The target was the acyl carrier protein from Paenibacillus.

Target sequence: MEKEMIIEEIKEMLRSGLASSTITDEIHEDTSLLRDVGLDSVQLIELVVVIEAKLDLPIFNEDLNASLFDRFGSLVDFIHSKLLQRQV

Starting binder sequence: SSEAERRERRKARVRDFALYGPGSGTPPKNLEEGLRRFRERLRAGVRRFRRRLAALPETEENRRERRRLRRRIELARDWIEAAEELLAEL

Predicted complex (target, then binder):
């Protein structure tokens, strides 16, 4: 799965209950899900669980850190890396 | 990595969440306040997830949603525990 597809999948997850379509459409690589979108800790957990389920991708707690959510590009890169590791 | 190393990394990550990302609301004035607010928000979330889980019948139709709710509770409790360990060290 290419990064652009990952971006669109995450945006769709956000639109389904975590963020408005207007805010979601403005997300780019440097957007902070924490500060710009304004997700709290519970909403971040909801997002992680949806990512795991929709992409069939195990995400361990030790892999999660604030920087993944403070820069959207970092979250996309993290997911892309996990998907590449799964292919081996 | 060892269990102890994973716990230390988890605590470091929760510290970052407490300092960087309150979501909406007033920024915390220090780490202790940030950790207490982070923990309390997660505790409220666990209560909400548990109520939703209890209201959802144990049927095959609900199996995936129930699994996702249990997963949310698991992650939230893990982060709560890390916050409690950090608070105990202050």

All structures and binding effects described here were computational predictions, and none was measured by experiment.

Round 1 tried L42F, and the predicted call was much worse binding than the baseline, which was the starting design. L42, in the binder's second helix, had rested against target S41. With phenylalanine there, the complex could not be modelled with confidence. Both side chains are hydrophobic, so the result suggested that this spot needed something particular to leucine, perhaps its size and shape.

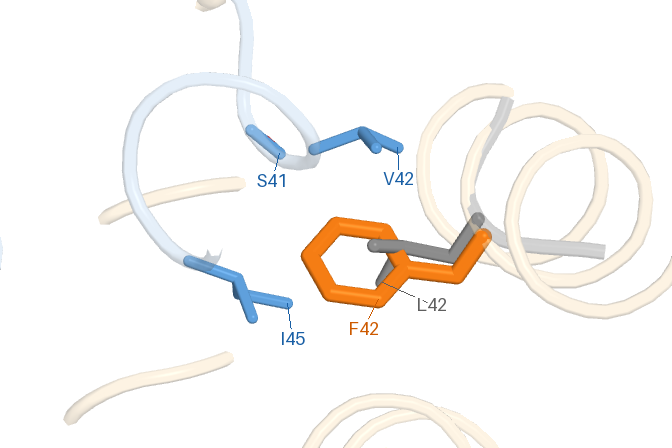
L42F beside target S41, V42 and I45, with the old side chain in gray, the new one in orange and the target's residues in blue. Throughout, dashed lines are the polar contacts of just the one model drawn; the description keeps to bonds found in a majority of the models.

Were the binder to take on R71M, round 2 predicted, the result would be a large loss of binding. From the third helix, R71 had lain against target V49, formed a salt bridge with E52 and donated a hydrogen bond to the backbone of I59. The mutant had no dependable docked structure. Methionine can mimic arginine's hydrocarbon stem but not its charged, hydrogen-bonding tip, which was probably the part that mattered.

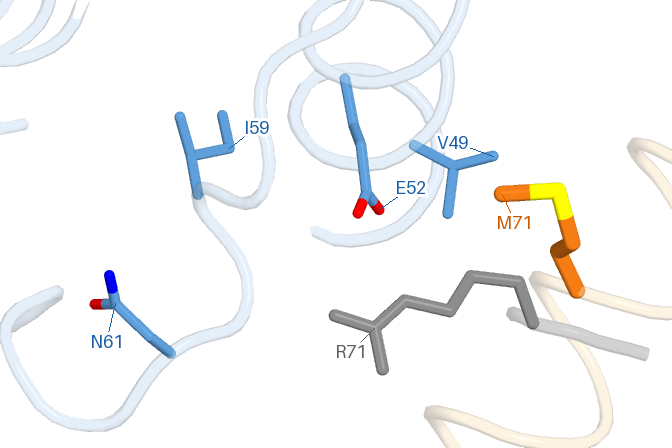
R71M with target V49, E52, I59 and N61.

Versus the baseline, the G45A variant of round 3 was predicted to be by far the weaker binder. G45, in the binder's second helix, had only grazed target V42, and the alanine version found no reliable placement on the target. Alanine usually suits a helix better than glycine, but here even a methyl group may have been too much for the available space.

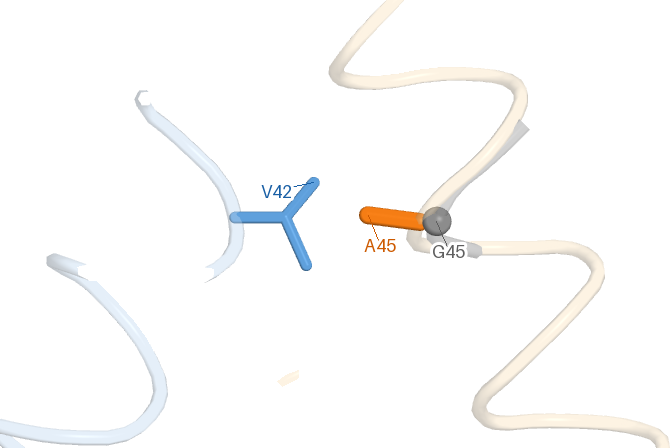
G45A near target V42, with the variant laid onto the earlier design's pose.

After F17R in round 4, the binder showed a steep loss in predicted affinity relative to the baseline. F17 had reached from the first helix to target L44, N65, A66 and F69, a largely hydrophobic patch. No trustworthy complex emerged with arginine. Burying a charge costs its favorable interactions with water, and this patch likely offered little in return.

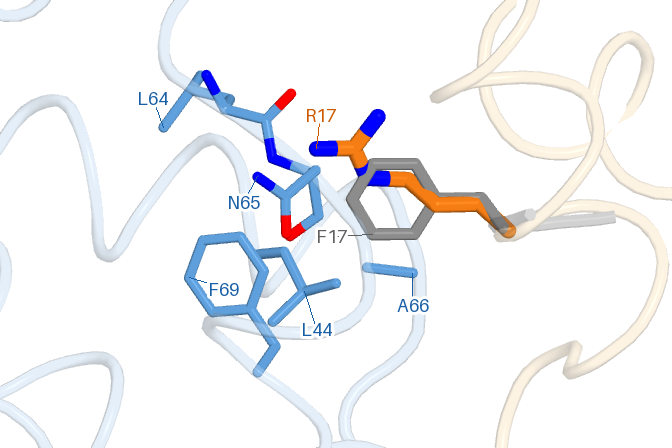
F17R with target L44, L64, N65, A66 and F69, with the variant laid onto the earlier design's pose.

Against the baseline, Y20L won on predicted binding in round 5. Y20, in the binder's first helix, had made only glancing contact with target R35 and A66. Leucine brushed the same residues and also L34. A smaller hydrophobic side chain may have sat more comfortably at this edge, though such light contacts left the reason uncertain. Y20L became part of the baseline.

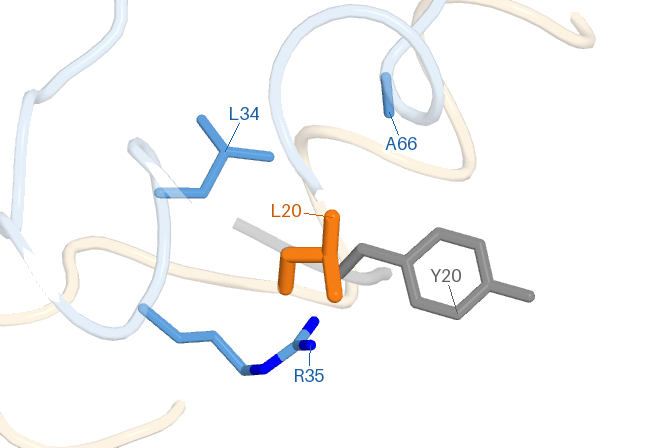
Y20L with target L34, R35 and A66.

In round 6, A76I was expected to weaken the complex with the target severely. A76, in the binder's third helix, had been just within reach of target I45. With isoleucine, the binder's position on the target became uncertain. A light contact does not always mean there is a cavity to fill, and the larger side chain may have crowded either the target or the binder's own helices.

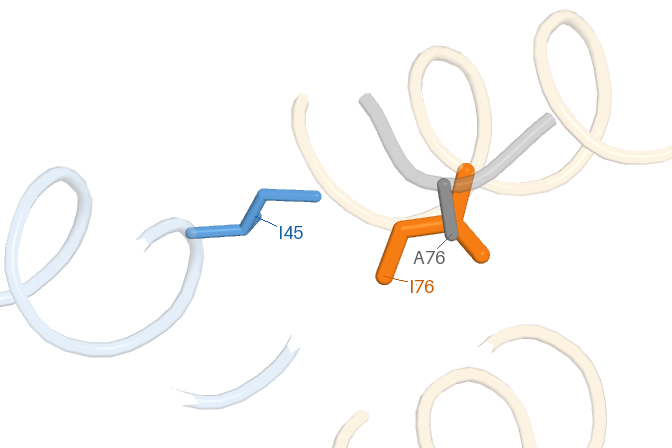
A76I beside target I45.

For R72Y in round 7, the computed call was much worse binding. R72, in the binder's third helix, had lain across target I45 and V49, and tyrosine kept these contacts while adding E46. Elsewhere, binder L20, F38 and L75 gained packing, while R13 lost a hydrogen bond to the backbone of target N61, and F17 and L42 lost some packing. A rigid, neutral ring was plausibly a poor substitute for a flexible, positive side chain so near the acidic E46.

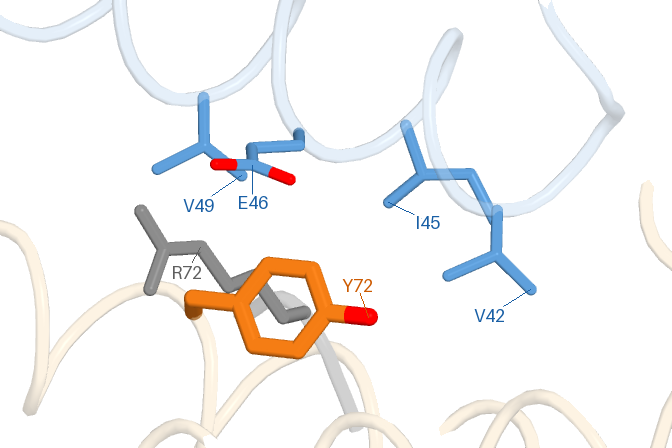
R72Y with target V42, I45, E46 and V49.

Had the binder adopted A76L, the mutation in round 8, the predicted result would have been a major loss of binding. Alanine's slight contact with target I45 again gave way to a complex that could not be placed reliably. Leucine is friendlier to helices than isoleucine, which branches close to the backbone, so their shared outcome pointed to bulk as the likely problem.

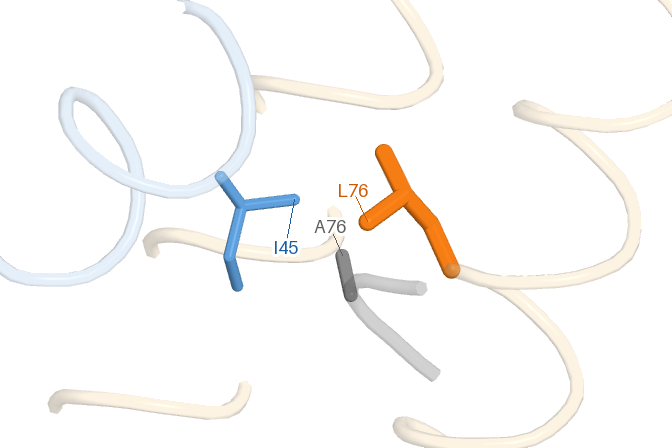
A76L beside target I45.

Compared with the baseline, the R68E variant of round 9 was modelled as the stronger binder. Arginine and glutamate both leaned from the third helix onto target V49 and A53. Elsewhere, binder R9 gained contact with target E62, and R10 with N61 and E62, while R13 lost its hydrogen bond to the N61 backbone. The local contacts did not explain the gain, although an acidic residue may have eased repulsion within this arginine-rich helix. R68E was carried forward.

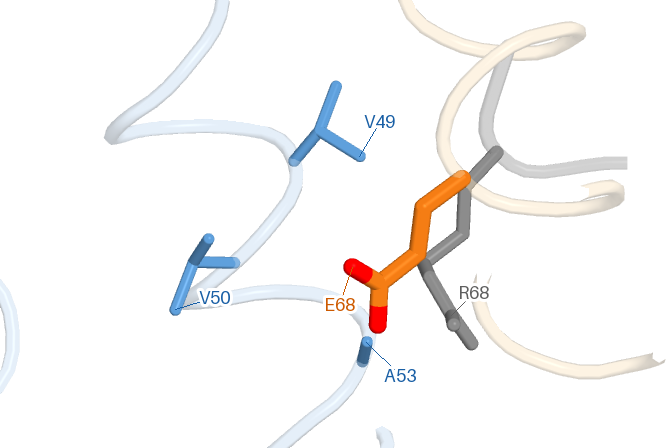
R68E with target V49, V50 and A53.

With R72K in round 10, the binder showed a gain in predicted affinity over the baseline. By then, R72 lay against target I45, E46 and V49 and formed a salt bridge with E46, and lysine preserved all of this. The backbone of binder L20 gained a hydrogen bond to target R35, and R71 gained one to N61, while R6, R9 and R10 lost contacts around N61 and E62. Unlike tyrosine, lysine retained charge and flexibility, and its slimmer tip may have let the interface settle better. R72K joined Y20L and R68E in the baseline.

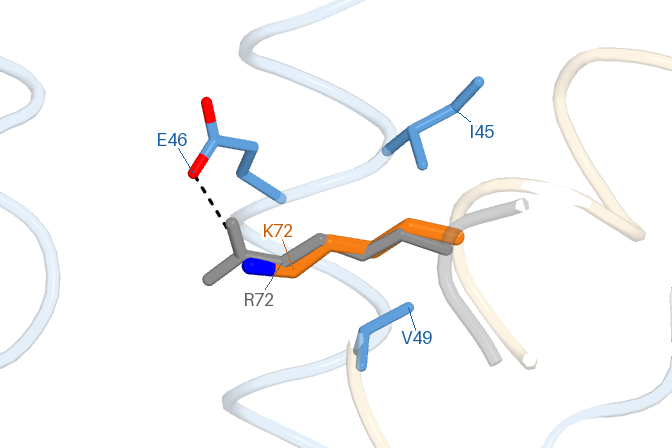
R72K with target I45, E46 and V49.

Set against that baseline, R48K lost on computed binding in round 11. At this position in the binder's second helix, both arginine and lysine formed a salt bridge with target E46. Binder L20 gained packing on target L34 and W79 on S41, but the L20 hydrogen bond to R35 disappeared. Arginine's broader tip may have suited this approach to E46, though the contacts did not settle the matter. The same swap could evidently go either way, depending on its surroundings.

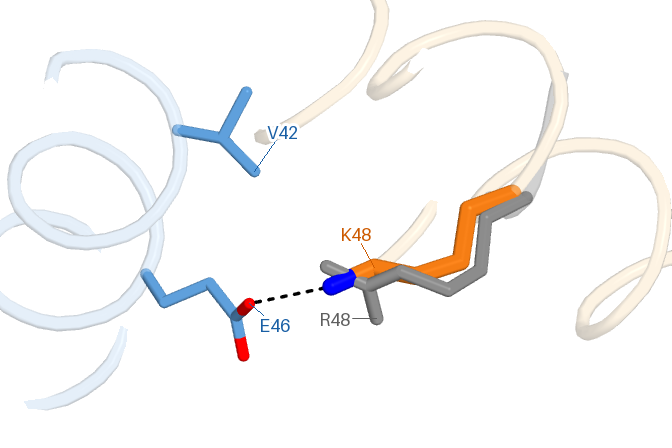
R48K with target V42 and E46.

In round 12, P22E was expected to weaken the complex. P22, in the loop after the binder's first helix, had rested on target D40. Glutamate kept that contact and hydrogen-bonded to the side chain and backbone of S41, but brought its negative charge close to that of D40. Amid other shifts, binder L20 and G23 lost their backbone hydrogen bonds to the target. Charge repulsion and the loss of proline's rigidity probably outweighed the new bonds.

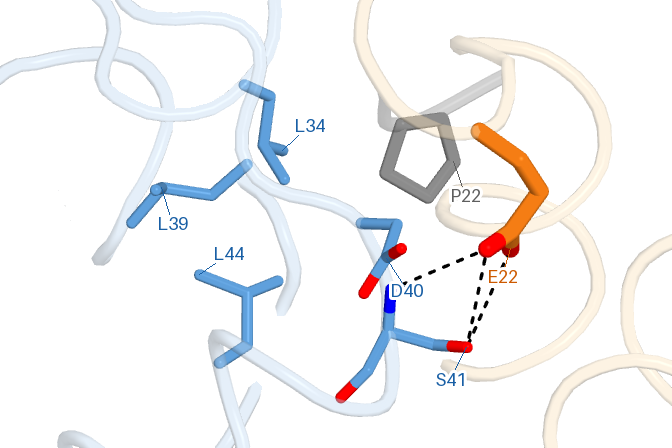
P22E with target L34, L39, D40, S41 and L44.

Round 13 tested L42E, and the predicted call was far worse binding. Where leucine had nestled against target S41, glutamate hydrogen-bonded to S41 and to the backbone of V42. Binder R13 gained interactions with target N61, but F17, L20 and P22 each lost contact with a partner. The new bonds probably could not repay the cost of putting a charge in a sheltered spot. Together with L42F, this suggested a need for a nonpolar side chain of moderate size.

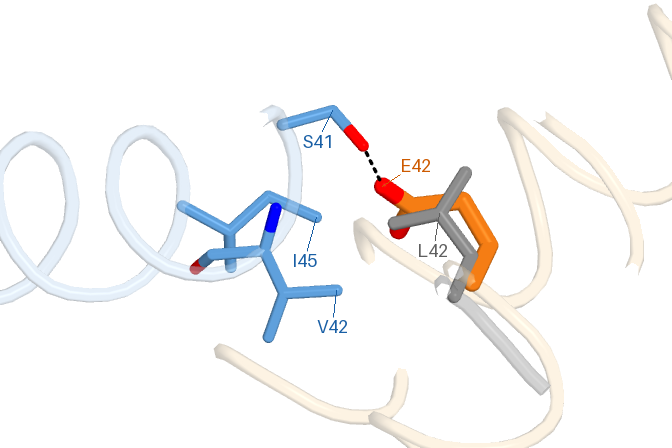
L42E with target S41, V42 and I45.

Were the binder to carry D16I, round 14 indicated, the result would be a large drop in predicted binding. D16, in the first helix, had only skimmed target A66, whereas isoleucine pressed against it. Binder R13 gained hydrogen bonds to the target backbone, but both R13 and F17 lost their packing on target N65. Closer hydrophobic contact with A66 was not enough, perhaps because the aspartate had helped organize nearby binder arginines.

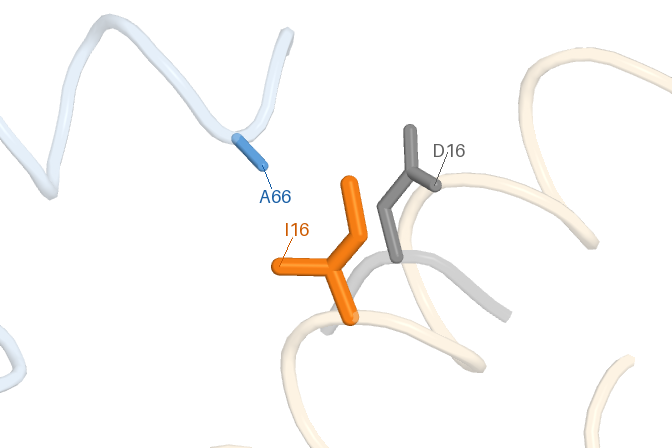
D16I beside target A66.

Relative to the baseline, the W79F variant of round 15 was predicted to be much the weaker binder. W79, in the binder's third helix, had spanned target I45 and L64, while phenylalanine reached only I45. Binder R13 regained its hydrogen bond to the target's N61 backbone, and L20 lost its own to R35. The smaller ring likely left part of this hydrophobic surface uncovered.

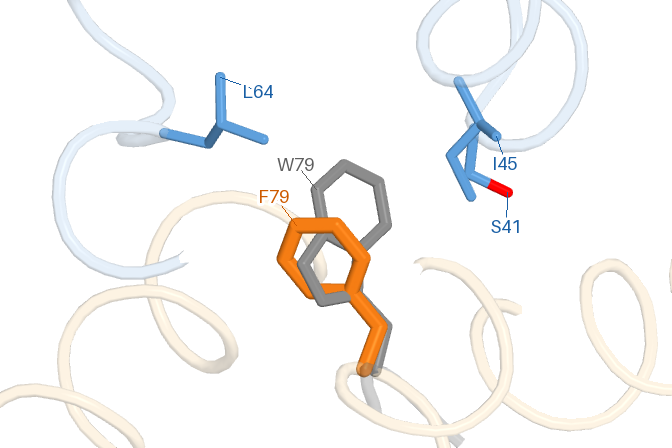
W79F with target S41, I45 and L64.

After D16S in round 16, the binder's computed affinity fell far below the baseline's. Serine touched target A66 as lightly as aspartate had, and the only other change noted was the loss of binder L20's hydrogen bond to target R35. These contacts did not account for so large an effect. Since a small polar replacement and a hydrophobic one both fared badly, the aspartate's charge was plausibly what counted.

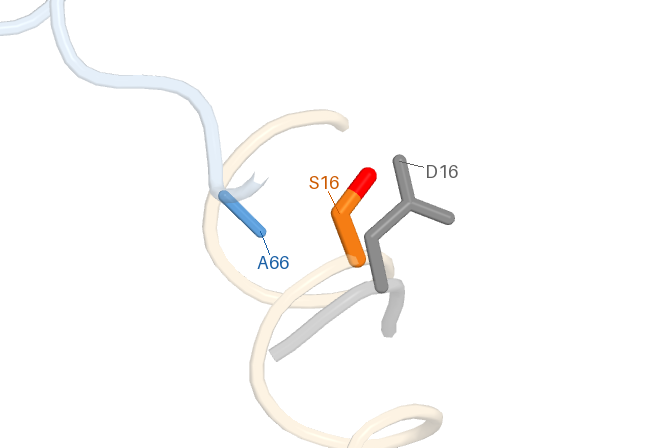
D16S beside target A66.

Against the baseline, the reversion E68R lost on predicted binding in round 17. Contact with target V49 and A53 was unchanged. The salt bridge to target E46 passed from binder R48 to binder R52, W79 gained contact with S41, and L20 lost its hydrogen bond to R35. The result agreed with round 9: glutamate was preferred with either arginine or lysine at binder position 72, probably for an indirect reason.

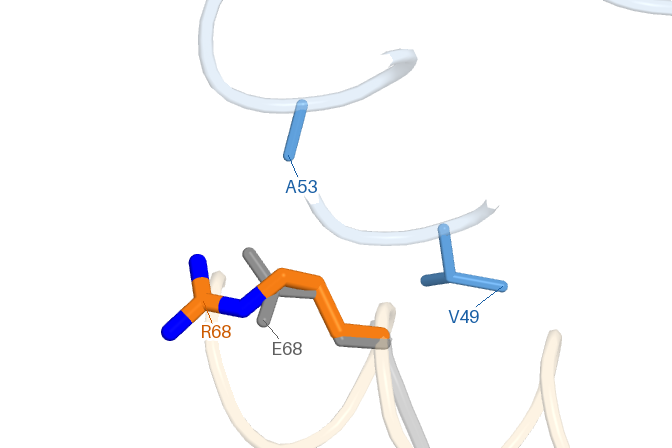
E68R with target V49 and A53.

In round 18, L75Q was expected to weaken the complex greatly. L75, in the binder's third helix, had been tucked against target I45 and L64. Glutamine left both and met N61 instead, while binder R71 lost its hydrogen bond to N61 and L20 lost its bond to R35. A polar amide was likely a poor partner for the hydrophobic surface that leucine had shared with W79.

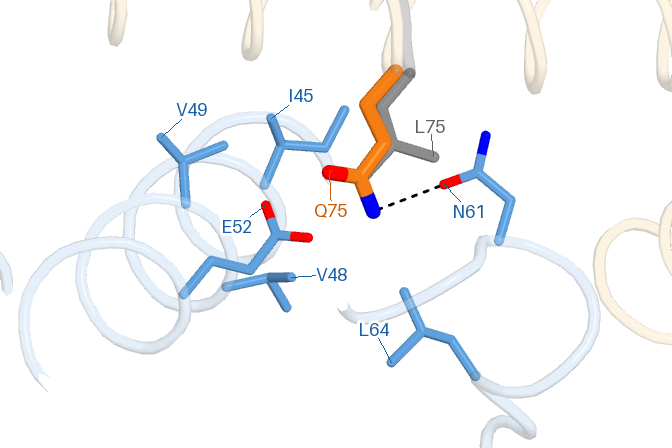
L75Q with target I45, V48, V49, E52, N61 and L64.

For G23L in round 19, the modelled call was much worse binding. G23, in the binder's loop, had formed a backbone-to-backbone hydrogen bond with target L39. Leucine made no lasting contact with the target, and its neighbors P22 and L20 lost their holds on target D40 and R35. Glycine can adopt backbone angles that are unfavorable for other residues, and the loop probably needed that freedom.

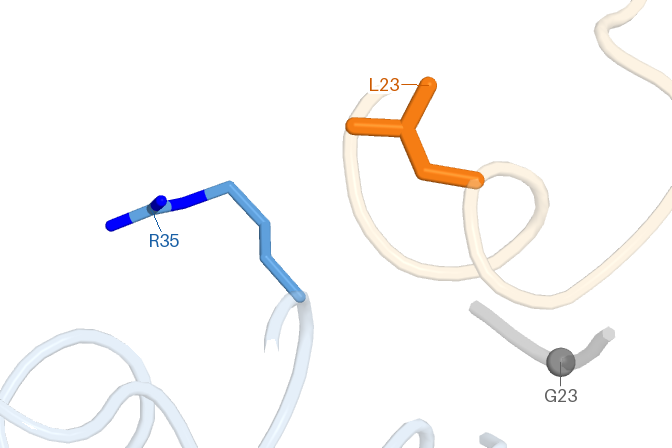
G23L and target R35, with the old binder laid onto the new pose.

The best design overall was the one from round 10, carrying Y20L, R68E and R72K. It was predicted to bind far better than the starting design, and its interface was modelled with confidence.

Final binder sequence: SSEAERRERRKARVRDFALLGPGSGTPPKNLEEGLRRFRERLRAGVRRFRRRLAALPETEENRRERRELRRKIELARDWIEAAEELLAEL

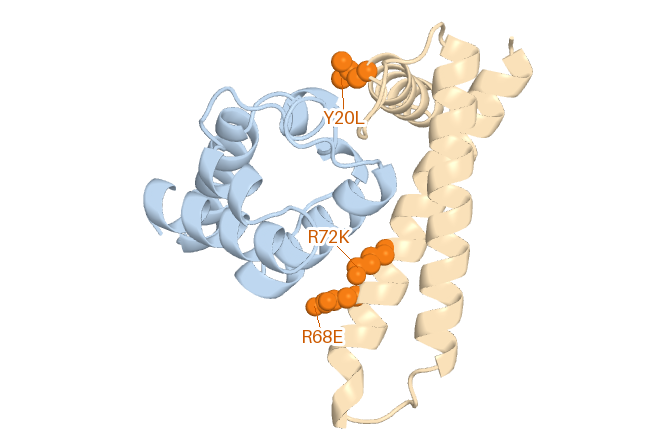
The whole final complex, with the target in pale blue, the binder in pale orange and the side chains that differ from the start as orange spheres.

For this target, the predictions favored well-fitted hydrophobic side chains at the center of the interface. Binder F17 covered target L44, L64, N65, A66 and F69, while L75 and the large ring of W79 covered I45 and L64. Leucine was preferred at binder position 42, against target S41, and at position 20, on the edge. Binder F38 and F49 also contributed packing but were never varied.

Around that center, the predictions favored flexible, positive side chains facing the target's acidic residues: binder R71 at E52, and K72 and R48 at E46. The untested R41 paired similarly with target D40. Binder D16 and E68 were also preferred, though their direct contacts did not show why. In the loop, P22 and G23 appeared to keep the binder's backbone close to target L39 and D40.

The predictions disfavored added bulk at binder G45, A76 and L42, a smaller ring at W79, polar or charged replacements on the hydrophobic face, a negative charge beside target D40, and removal of the positive charge at binder position 71 or 72. Extra contacts alone were a poor guide, and the changes that improved predicted binding largely preserved the packing already in place.